Client: The target is an amidase from Haloechinothrix: MSTLSELTCLVLGRPGPHASEEQLAGYFEKVATVHNRLAKEARTVTERETELALAGRIRDRAARLSASAMPVVASH

The starting nanobody, numbered sequentially like the target, is: QVQLQESGGGVVGPGGSLRLACAFSGRISDYLILAWFRQTPGEERDFVAAIKPRSDRTSYGDFVEGRFTITRDNAKNTVNLQMNFLKPEDTADYYCAAIKQYGETDLYLYWGQGTQVTVSS

Predicted complex (target, then binder):
């Protein structure tokens, strides 16, 4: 499966509106990983930097969702 | 609102050629990926080909074996699939698809309505 086909299939399987933050974070981590691979395959600097920037933004969103998915628990 | 419409399907004999087109409501350069999929009844959609319209990077499904070519035409605002050396197993509904980026991180997939390709002996 090519990198473009993998991305297309990931977006097709995007978690629905009732998905947990953990499920969304996992989805975004996979999408970011695919964009990093697109950057490695890029033939121009502009394409590479575009893919890296998008991968970075998506991974940051995944990290924020993962942090939100952990309950705030006051342990004593 | 994103709208995609396929055309160019039909019936051909084995070894024949067809050219599919996908017309878009927005500029094709605004999309991240433009693609073709195909589907036979009772099966999941199979990847056929993709193009990144801003770089013209392309990818093809393994079954294509060099027989199909995806191209874009900015003047007509279409993405085309030239299909050569068609085989009976290429018989399917062919769908164009597009991925559009909204905002910083959101990617949405849009589908056309499909066009039937039948390769009959």
């Amino acid at each position: 499966m090519s990198t473009l086909s993998e991305l297309t299939c990931l977006v097709l399987g995007r978690p629905g509106p009732h998905a947990s933050e953990e499920q969304l974070a996992g989805y975004f981590e996979k999408v970011a990983t695919v964009h990093n691979r697109l950057a490695k395959e890029a033939r121009t600097v502009t394409e590479r930097e575009t893919e890296l920037a998008l991968a970075g933004r998506i991974r940051d969103r995944a990290a924020r969702l993962s942090a939100s998915a952990m309950p705030v628990v006051a342990s004593h | 609102q994103v709208q995609l419409q396929e055309s160019g399907g039909g019936v051909v004999g084995p070894g024949g050629s067809l050219r599919l087109a996908c017309a878009f409501s927005g500029r094709i350069s605004d999309y991240l990926i433009l693609a073709w999929f195909r589907q036979t009844p009772g099966e999941e959609r199979d990847f056929v080909a993709a193009i990144k319209p801003r770089s013209d990077r392309t990818s093809y499904g393994d079954f294509v074996e060099g027989r199909f070519t995806i191209t874009r035409d900015n003047a007509k605002n279409t993405v085309n699939l030239q299909m050569n050396f068609l085989k009976p197993e290429d018989t399917a509904d062919y769908y164009c698809a597009a991925i559009k980026q909204y905002g910083e991180t959101d990617l949405y997939l849009y589908w056309g309505q499909g066009t039937q390709v039948t390769v009959s002996s």

Consultant: All structures and binding effects discussed here are computed predictions, not laboratory measurements.

Client: Is T58F in the binder deleterious to binding?

Consultant: No, it is predicted to be neutral. This CDR2 position only grazes target L4 with either side chain, so the aromatic ring finds little to do. The starting design remains the parent, the best so far on which each round builds.

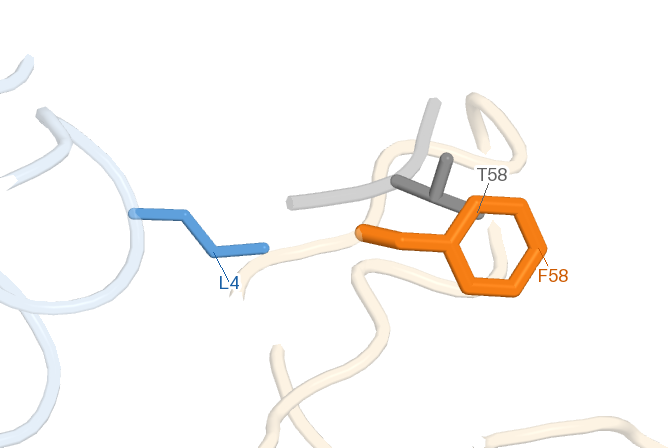
T58F beside target L4, with the old side chain gray, the new one orange and target residues blue. Dashes in these pictures mark polar contacts in a single prediction; the description keeps to bonds found in a majority of the models.

Client: Does the E104D variant bind more tightly than the parent?

Consultant: No, predicted binding is essentially unchanged, and the parent stays. Both acids at this CDR3 position rest against target R57 and hydrogen-bond to it through their backbone, which a shorter side chain can still do.

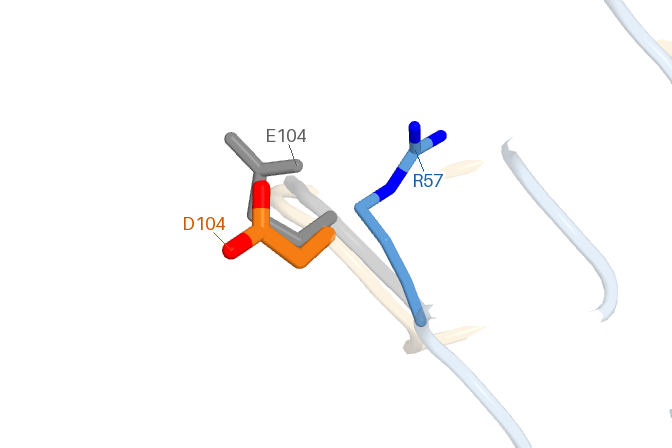
E104D with target R57.

Client: Does L34V/I51K strengthen binding?

Consultant: Yes, in the predictions, and it becomes the parent. Position 34 in CDR1 has no steady target contact before or after, while K51 in CDR2 just brushes target L4. Binder R57 moves away from target R43, possibly easing repulsion between positive charges, but neither change can be credited alone.

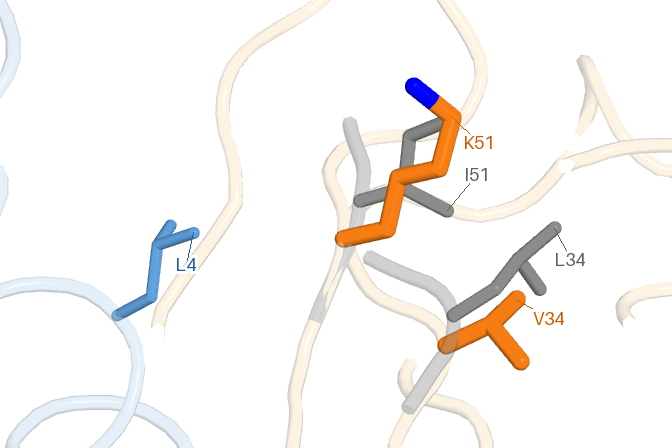
L34V/I51K with target L4.

Client: How does T105M change affinity?

Consultant: It probably lowers it, by the computation, so T105 stays. This CDR3 threonine sits against target R57, I58 and R61 and hydrogen-bonds to R61. Methionine yields no reliable pose, so any explanation is tentative, but it may be too long to fit against that helix.

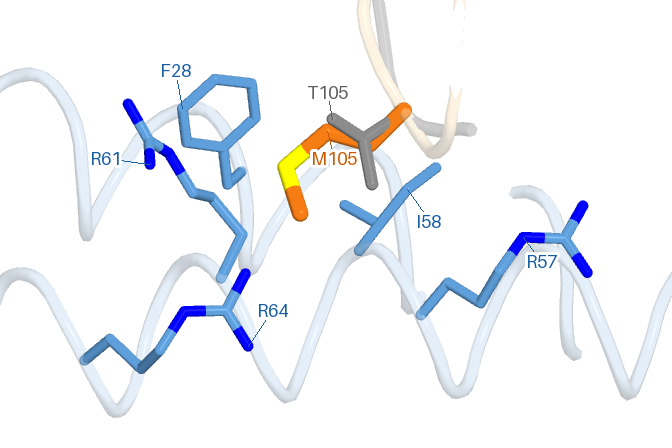
T105M with target F28, R57, I58, R61 and R64.

Client: Is R54S deleterious?

Consultant: No, it is predicted to be advantageous and joins the parent. Neither residue at this CDR2 position touches the target consistently, so the contacts don't explain the gain.

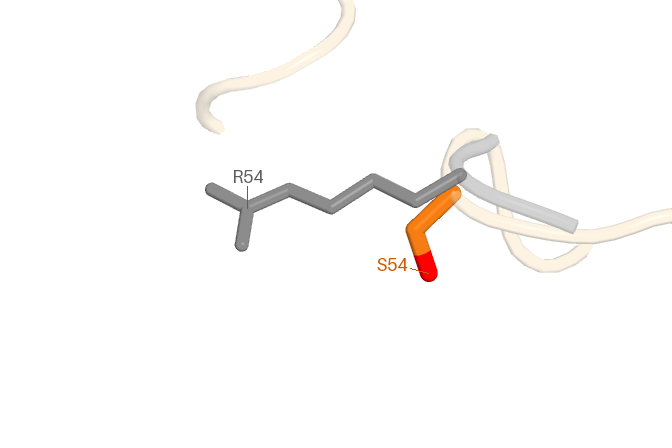
R54S, with no target residue close enough to draw.

Client: Does the I33V/D106I variant bind more tightly?

Consultant: No, modelled binding is weaker, and both are dropped. In CDR1, I33 nestles against target L4 and L7, whereas the smaller valine only skims them and T8. In CDR3, D106 gives up a salt bridge to target R61 for a hydrophobic contact with F28. Either loss could be responsible.

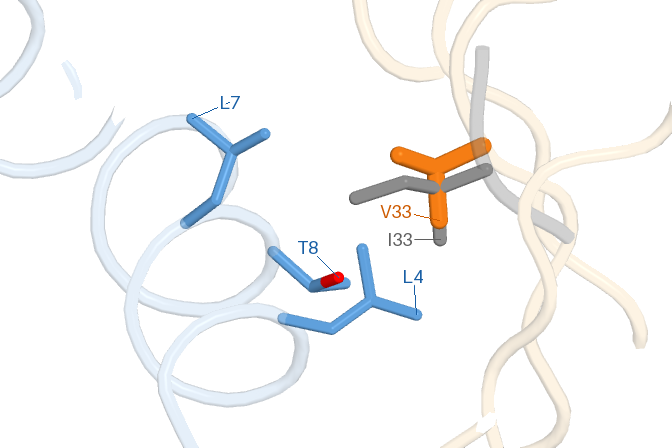
I33V with target L4, L7 and T8.

Client: Does E104D strengthen binding on the current parent?

Consultant: No, this time predicted binding gets weaker, so E104 stays. Both residues again touch target R57 and make the backbone hydrogen bond. The contacts don't show why a previously neutral change now costs something.

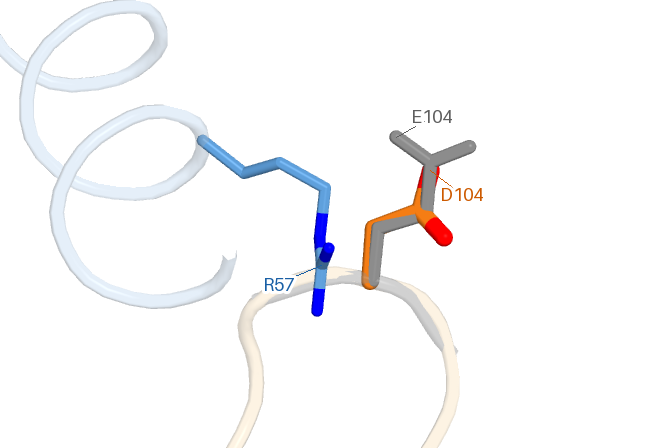
E104D with target R57.

Client: How does L109E change affinity?

Consultant: The prediction is that it probably lowers it, and the parent stands. L109 in CDR3 lies against target L12. Glutamate keeps that contact and adds a salt bridge to target R14, while binder I33 picks up target T8. I infer that placing a charge against a leucine costs more than the bridge returns.

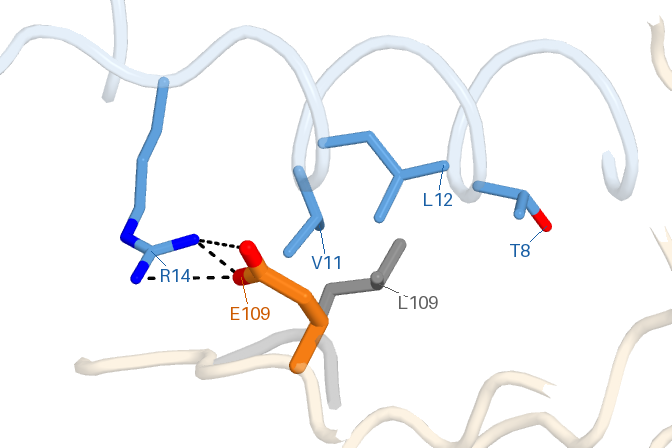
L109E with target T8, V11, L12 and R14.

Client: Is A50V/L109I deleterious?

Consultant: Yes, it is predicted to be, so neither is kept. V50 in CDR2 adds target S5 to alanine's contact with L4, and I109 still meets target L12. However, binder S59 loses target L4 and binder Y108 loses target R14. The branched side chains may nudge their neighbors away, though their effects can't be separated.

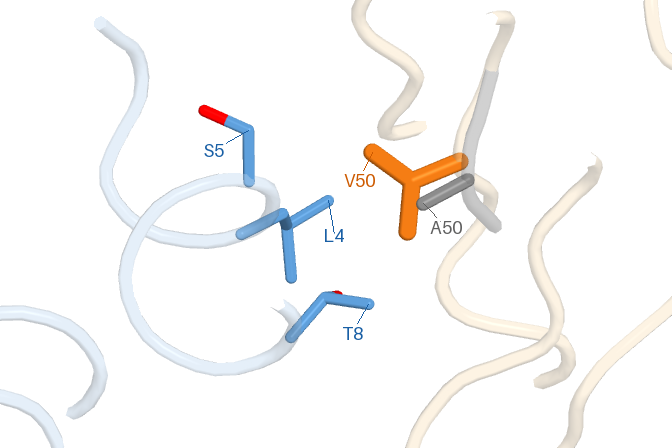
A50V with target L4, S5 and T8.

Client: Does the S59N/Y108F variant bind more tightly?

Consultant: No, computed binding is weaker, and the parent stays. N59 in CDR2 retains serine's hydrogen bond to target S2 and adds one to the backbone of L4. F108 in CDR3 leans on target R14 as tyrosine does. Elsewhere, binder R57 gains target L4 while framework F37 loses target L12. The extra hydrogen bond isn't enough, and the responsible change is unclear.

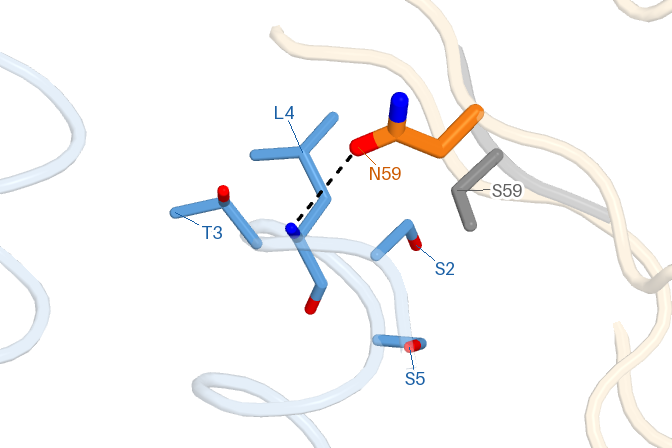
S59N with target S2, T3, L4 and S5.

Client: Does L32I/K52T strengthen binding?

Consultant: No, it gets weaker in the model, and both are discarded. In CDR1, L32 grazes target L7 and H35, and isoleucine grazes only H35. In CDR2, threonine keeps lysine's contact with target L4 but cannot make its salt bridge to E51. That loss is a plausible cause, though it isn't tested alone.

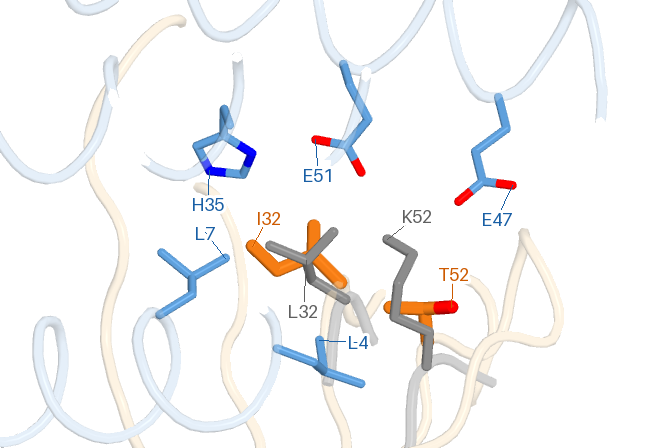
L32I/K52T with target L4, L7, H35, E47 and E51.

Client: How does L32Y change affinity?

Consultant: It probably raises it, according to the prediction, and Y32 enters the parent. Where leucine hardly reaches, tyrosine settles against target L7, H35 and E51 and hydrogen-bonds to the last two. A ring with a polar tip seems well suited to this partly hydrophobic, partly polar patch. Binder R57 and Y108 also gain hydrogen bonds, to the target's L38 backbone and R14 respectively.

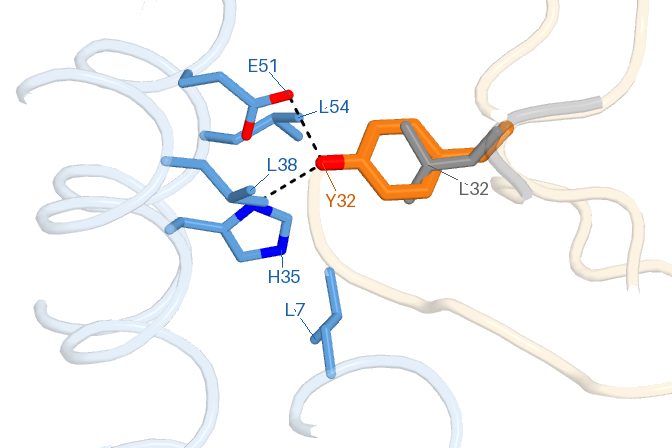
L32Y with target L7, H35, L38, E51 and L54.

Client: Is L107Q deleterious?

Consultant: Yes, severely so in the predictions, and L107 stays. This CDR3 leucine rests on target V11, while glutamine finds no steady partner. The pose shifts, and despite some new contacts, binder Y32 loses target L7 and H35. The leucine appears to be a hydrophobic anchor that positions the rest of the binder.

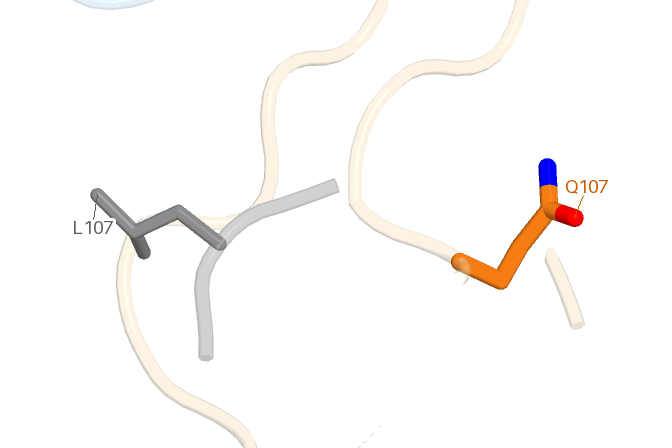
L107Q, with the old binder laid onto the new pose and no target residue close enough to draw.

Client: Does the T105G variant bind more tightly?

Consultant: Yes, it is predicted to, and it becomes the parent. Glycine gives up the hydrogen bond to target R61 and only brushes L54, R57 and I58. Around it, binder E104 trades target R57 for a salt bridge with R61, binder Q101 meets target L54, and framework F47 reaches target C9. Removing the side chain may let the loop settle more comfortably.

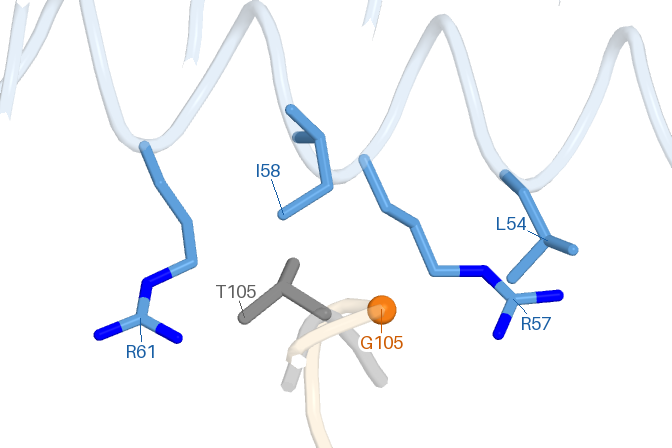
T105G with target L54, R57, I58 and R61.

Client: Does L109M strengthen binding?

Consultant: No, predicted binding stays about the same, and the parent is unchanged. Methionine keeps target L12 and also reaches T8. This spot seems to accept another flexible hydrophobic side chain without rewarding the extra reach.

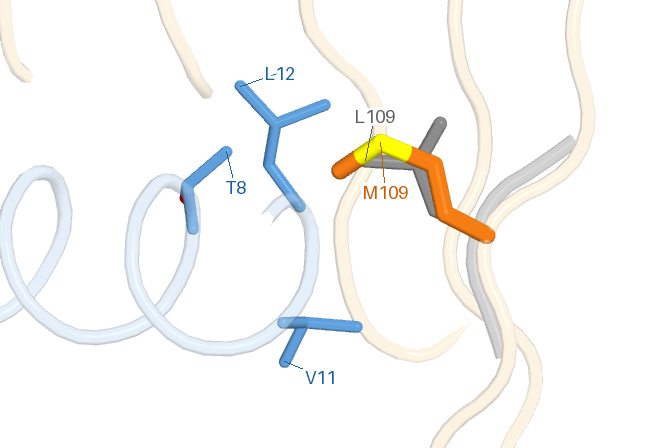
L109M with target T8, V11 and L12.

Client: How does S59I change affinity?

Consultant: It is expected to lower it sharply, so S59 stays. Isoleucine touches target S2 and L4 but has no hydroxyl for the hydrogen bond to S2. Binder I33, F37 and F47 also lose target L7, L12 and T8, respectively. Bulk here may pry the binder off that helix, which would also fit the earlier setback involving asparagine.

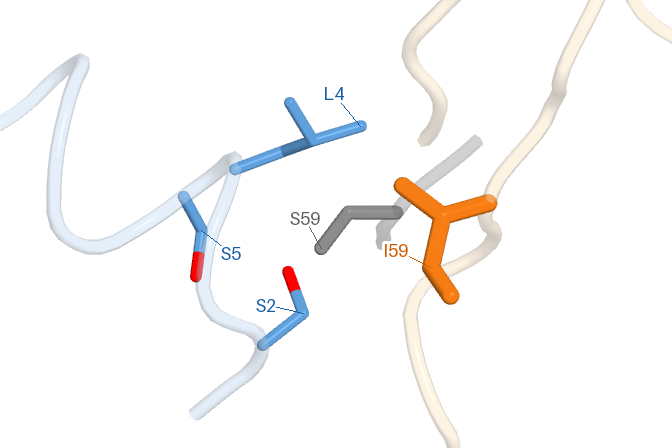
S59I with target S2, L4 and S5.

Client: Is the binder's R57N deleterious?

Consultant: No, it is computed to be neutral, and the parent keeps arginine. That CDR2 residue forms salt bridges with target E41 and E47, hydrogen-bonds to the L38 backbone and touches L4. Asparagine keeps only L4, while binder D56 gains a salt bridge to target R43. Either the new bridge compensates or the old ones contribute little.

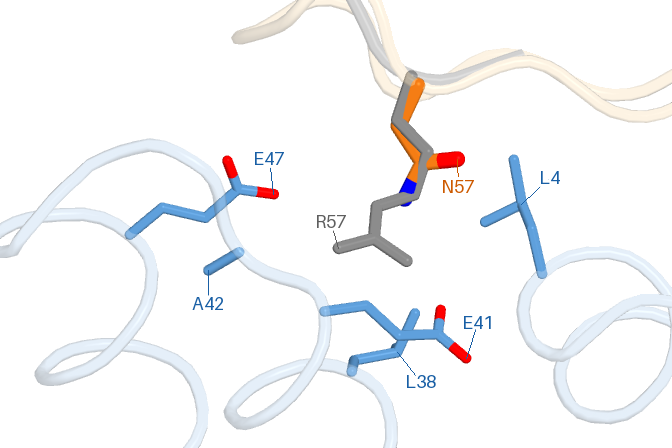
Binder R57N with target L4, L38, E41, A42 and E47.

Client: Does the G105L variant bind more tightly?

Consultant: No, predicted binding is far weaker, and glycine stays. Leucine presses on target R57, I58 and R61, but binder Y32 loses target L54 and binder R57 loses target L4 and L38. Together with the methionine and threonine results, this suggests that a side chain here acts as a wedge.

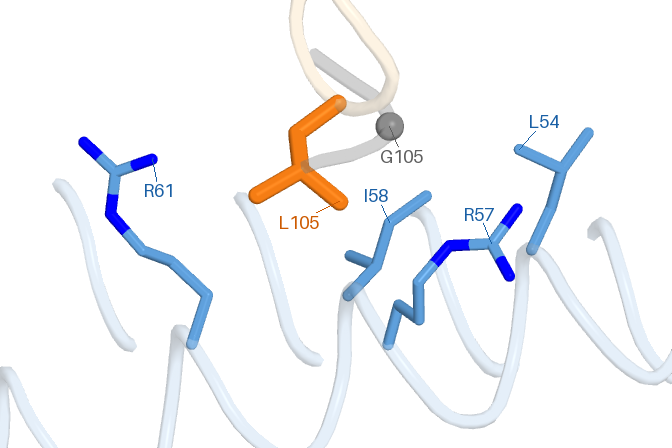
G105L with target L54, R57, I58 and R61.

Client: Does K51F/Y102D/E104D/L109M strengthen binding?

Consultant: Yes, it is predicted to, and all four are carried forward. F51 grazes target L4 as lysine does. D102 in CDR3 just reaches target R61, where tyrosine has no steady contact. D104 preserves glutamate's salt bridges to target R61 and R64, and M109 adds target V11 to L12. Binder R57 also shifts from target L4 and L38 toward E41 and R43. More negative charge near the target's arginines may help, but no single change earns the credit, and neither E104D nor L109M helps when tried alone.

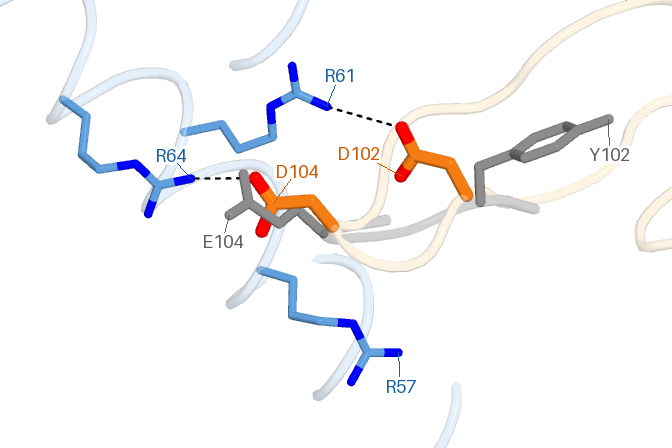
Y102D/E104D with target R57, R61 and R64.

Client: Which design is best overall?

Consultant: That one, carrying L32Y/L34V/K51F/R54S/Y102D/E104D/T105G/L109M, where position 51 has passed from isoleucine through lysine to phenylalanine. It is predicted to bind far better than the start, with a confidently modelled interface.

Its sequence is: QVQLQESGGGVVGPGGSLRLACAFSGRISDYYIVAWFRQTPGEERDFVAAFKPSSDRTSYGDFVEGRFTITRDNAKNTVNLQMNFLKPEDTADYYCAAIKQDGDGDLYMYWGQGTQVTVSS

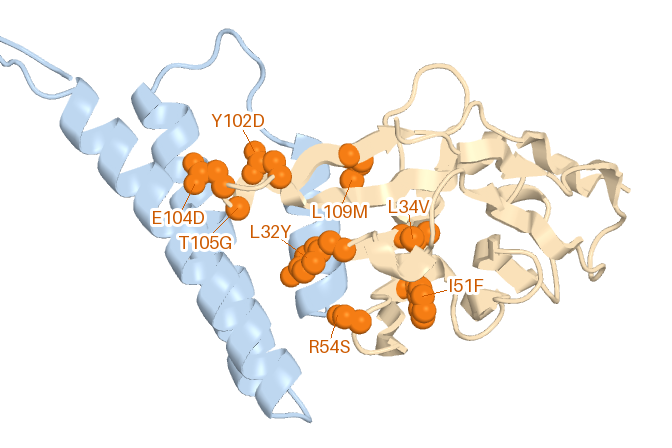
The final complex, with the target pale blue, the binder pale orange and side chains that differ from the start as orange spheres.

Client: What does this target want from a binder?

Consultant: The predictions favor hydrophobic cover for the target helix bearing L4, L7, T8, V11 and L12. Binder I33, F37, F47, A50, I99, L107, M109 and W111 supply it. L107 has the clearest support, and position 109 takes leucine or methionine.

Around that core, they favor tyrosine at binder 32 to hydrogen-bond with target H35 and E51, a small serine at 59 for target S2, and glycine at 105. The best design also keeps binder K52 opposite target E51, and acids at 104 and 106 facing target R14, R61 and R64, though the value of those salt bridges is less certain. Binder R57 appears replaceable despite its own bridges.

They disfavor polar or charged replacements at binder 107 and 109, and bulk at 59 or 105. An added contact is a poor guide when it comes at the expense of the packing around it.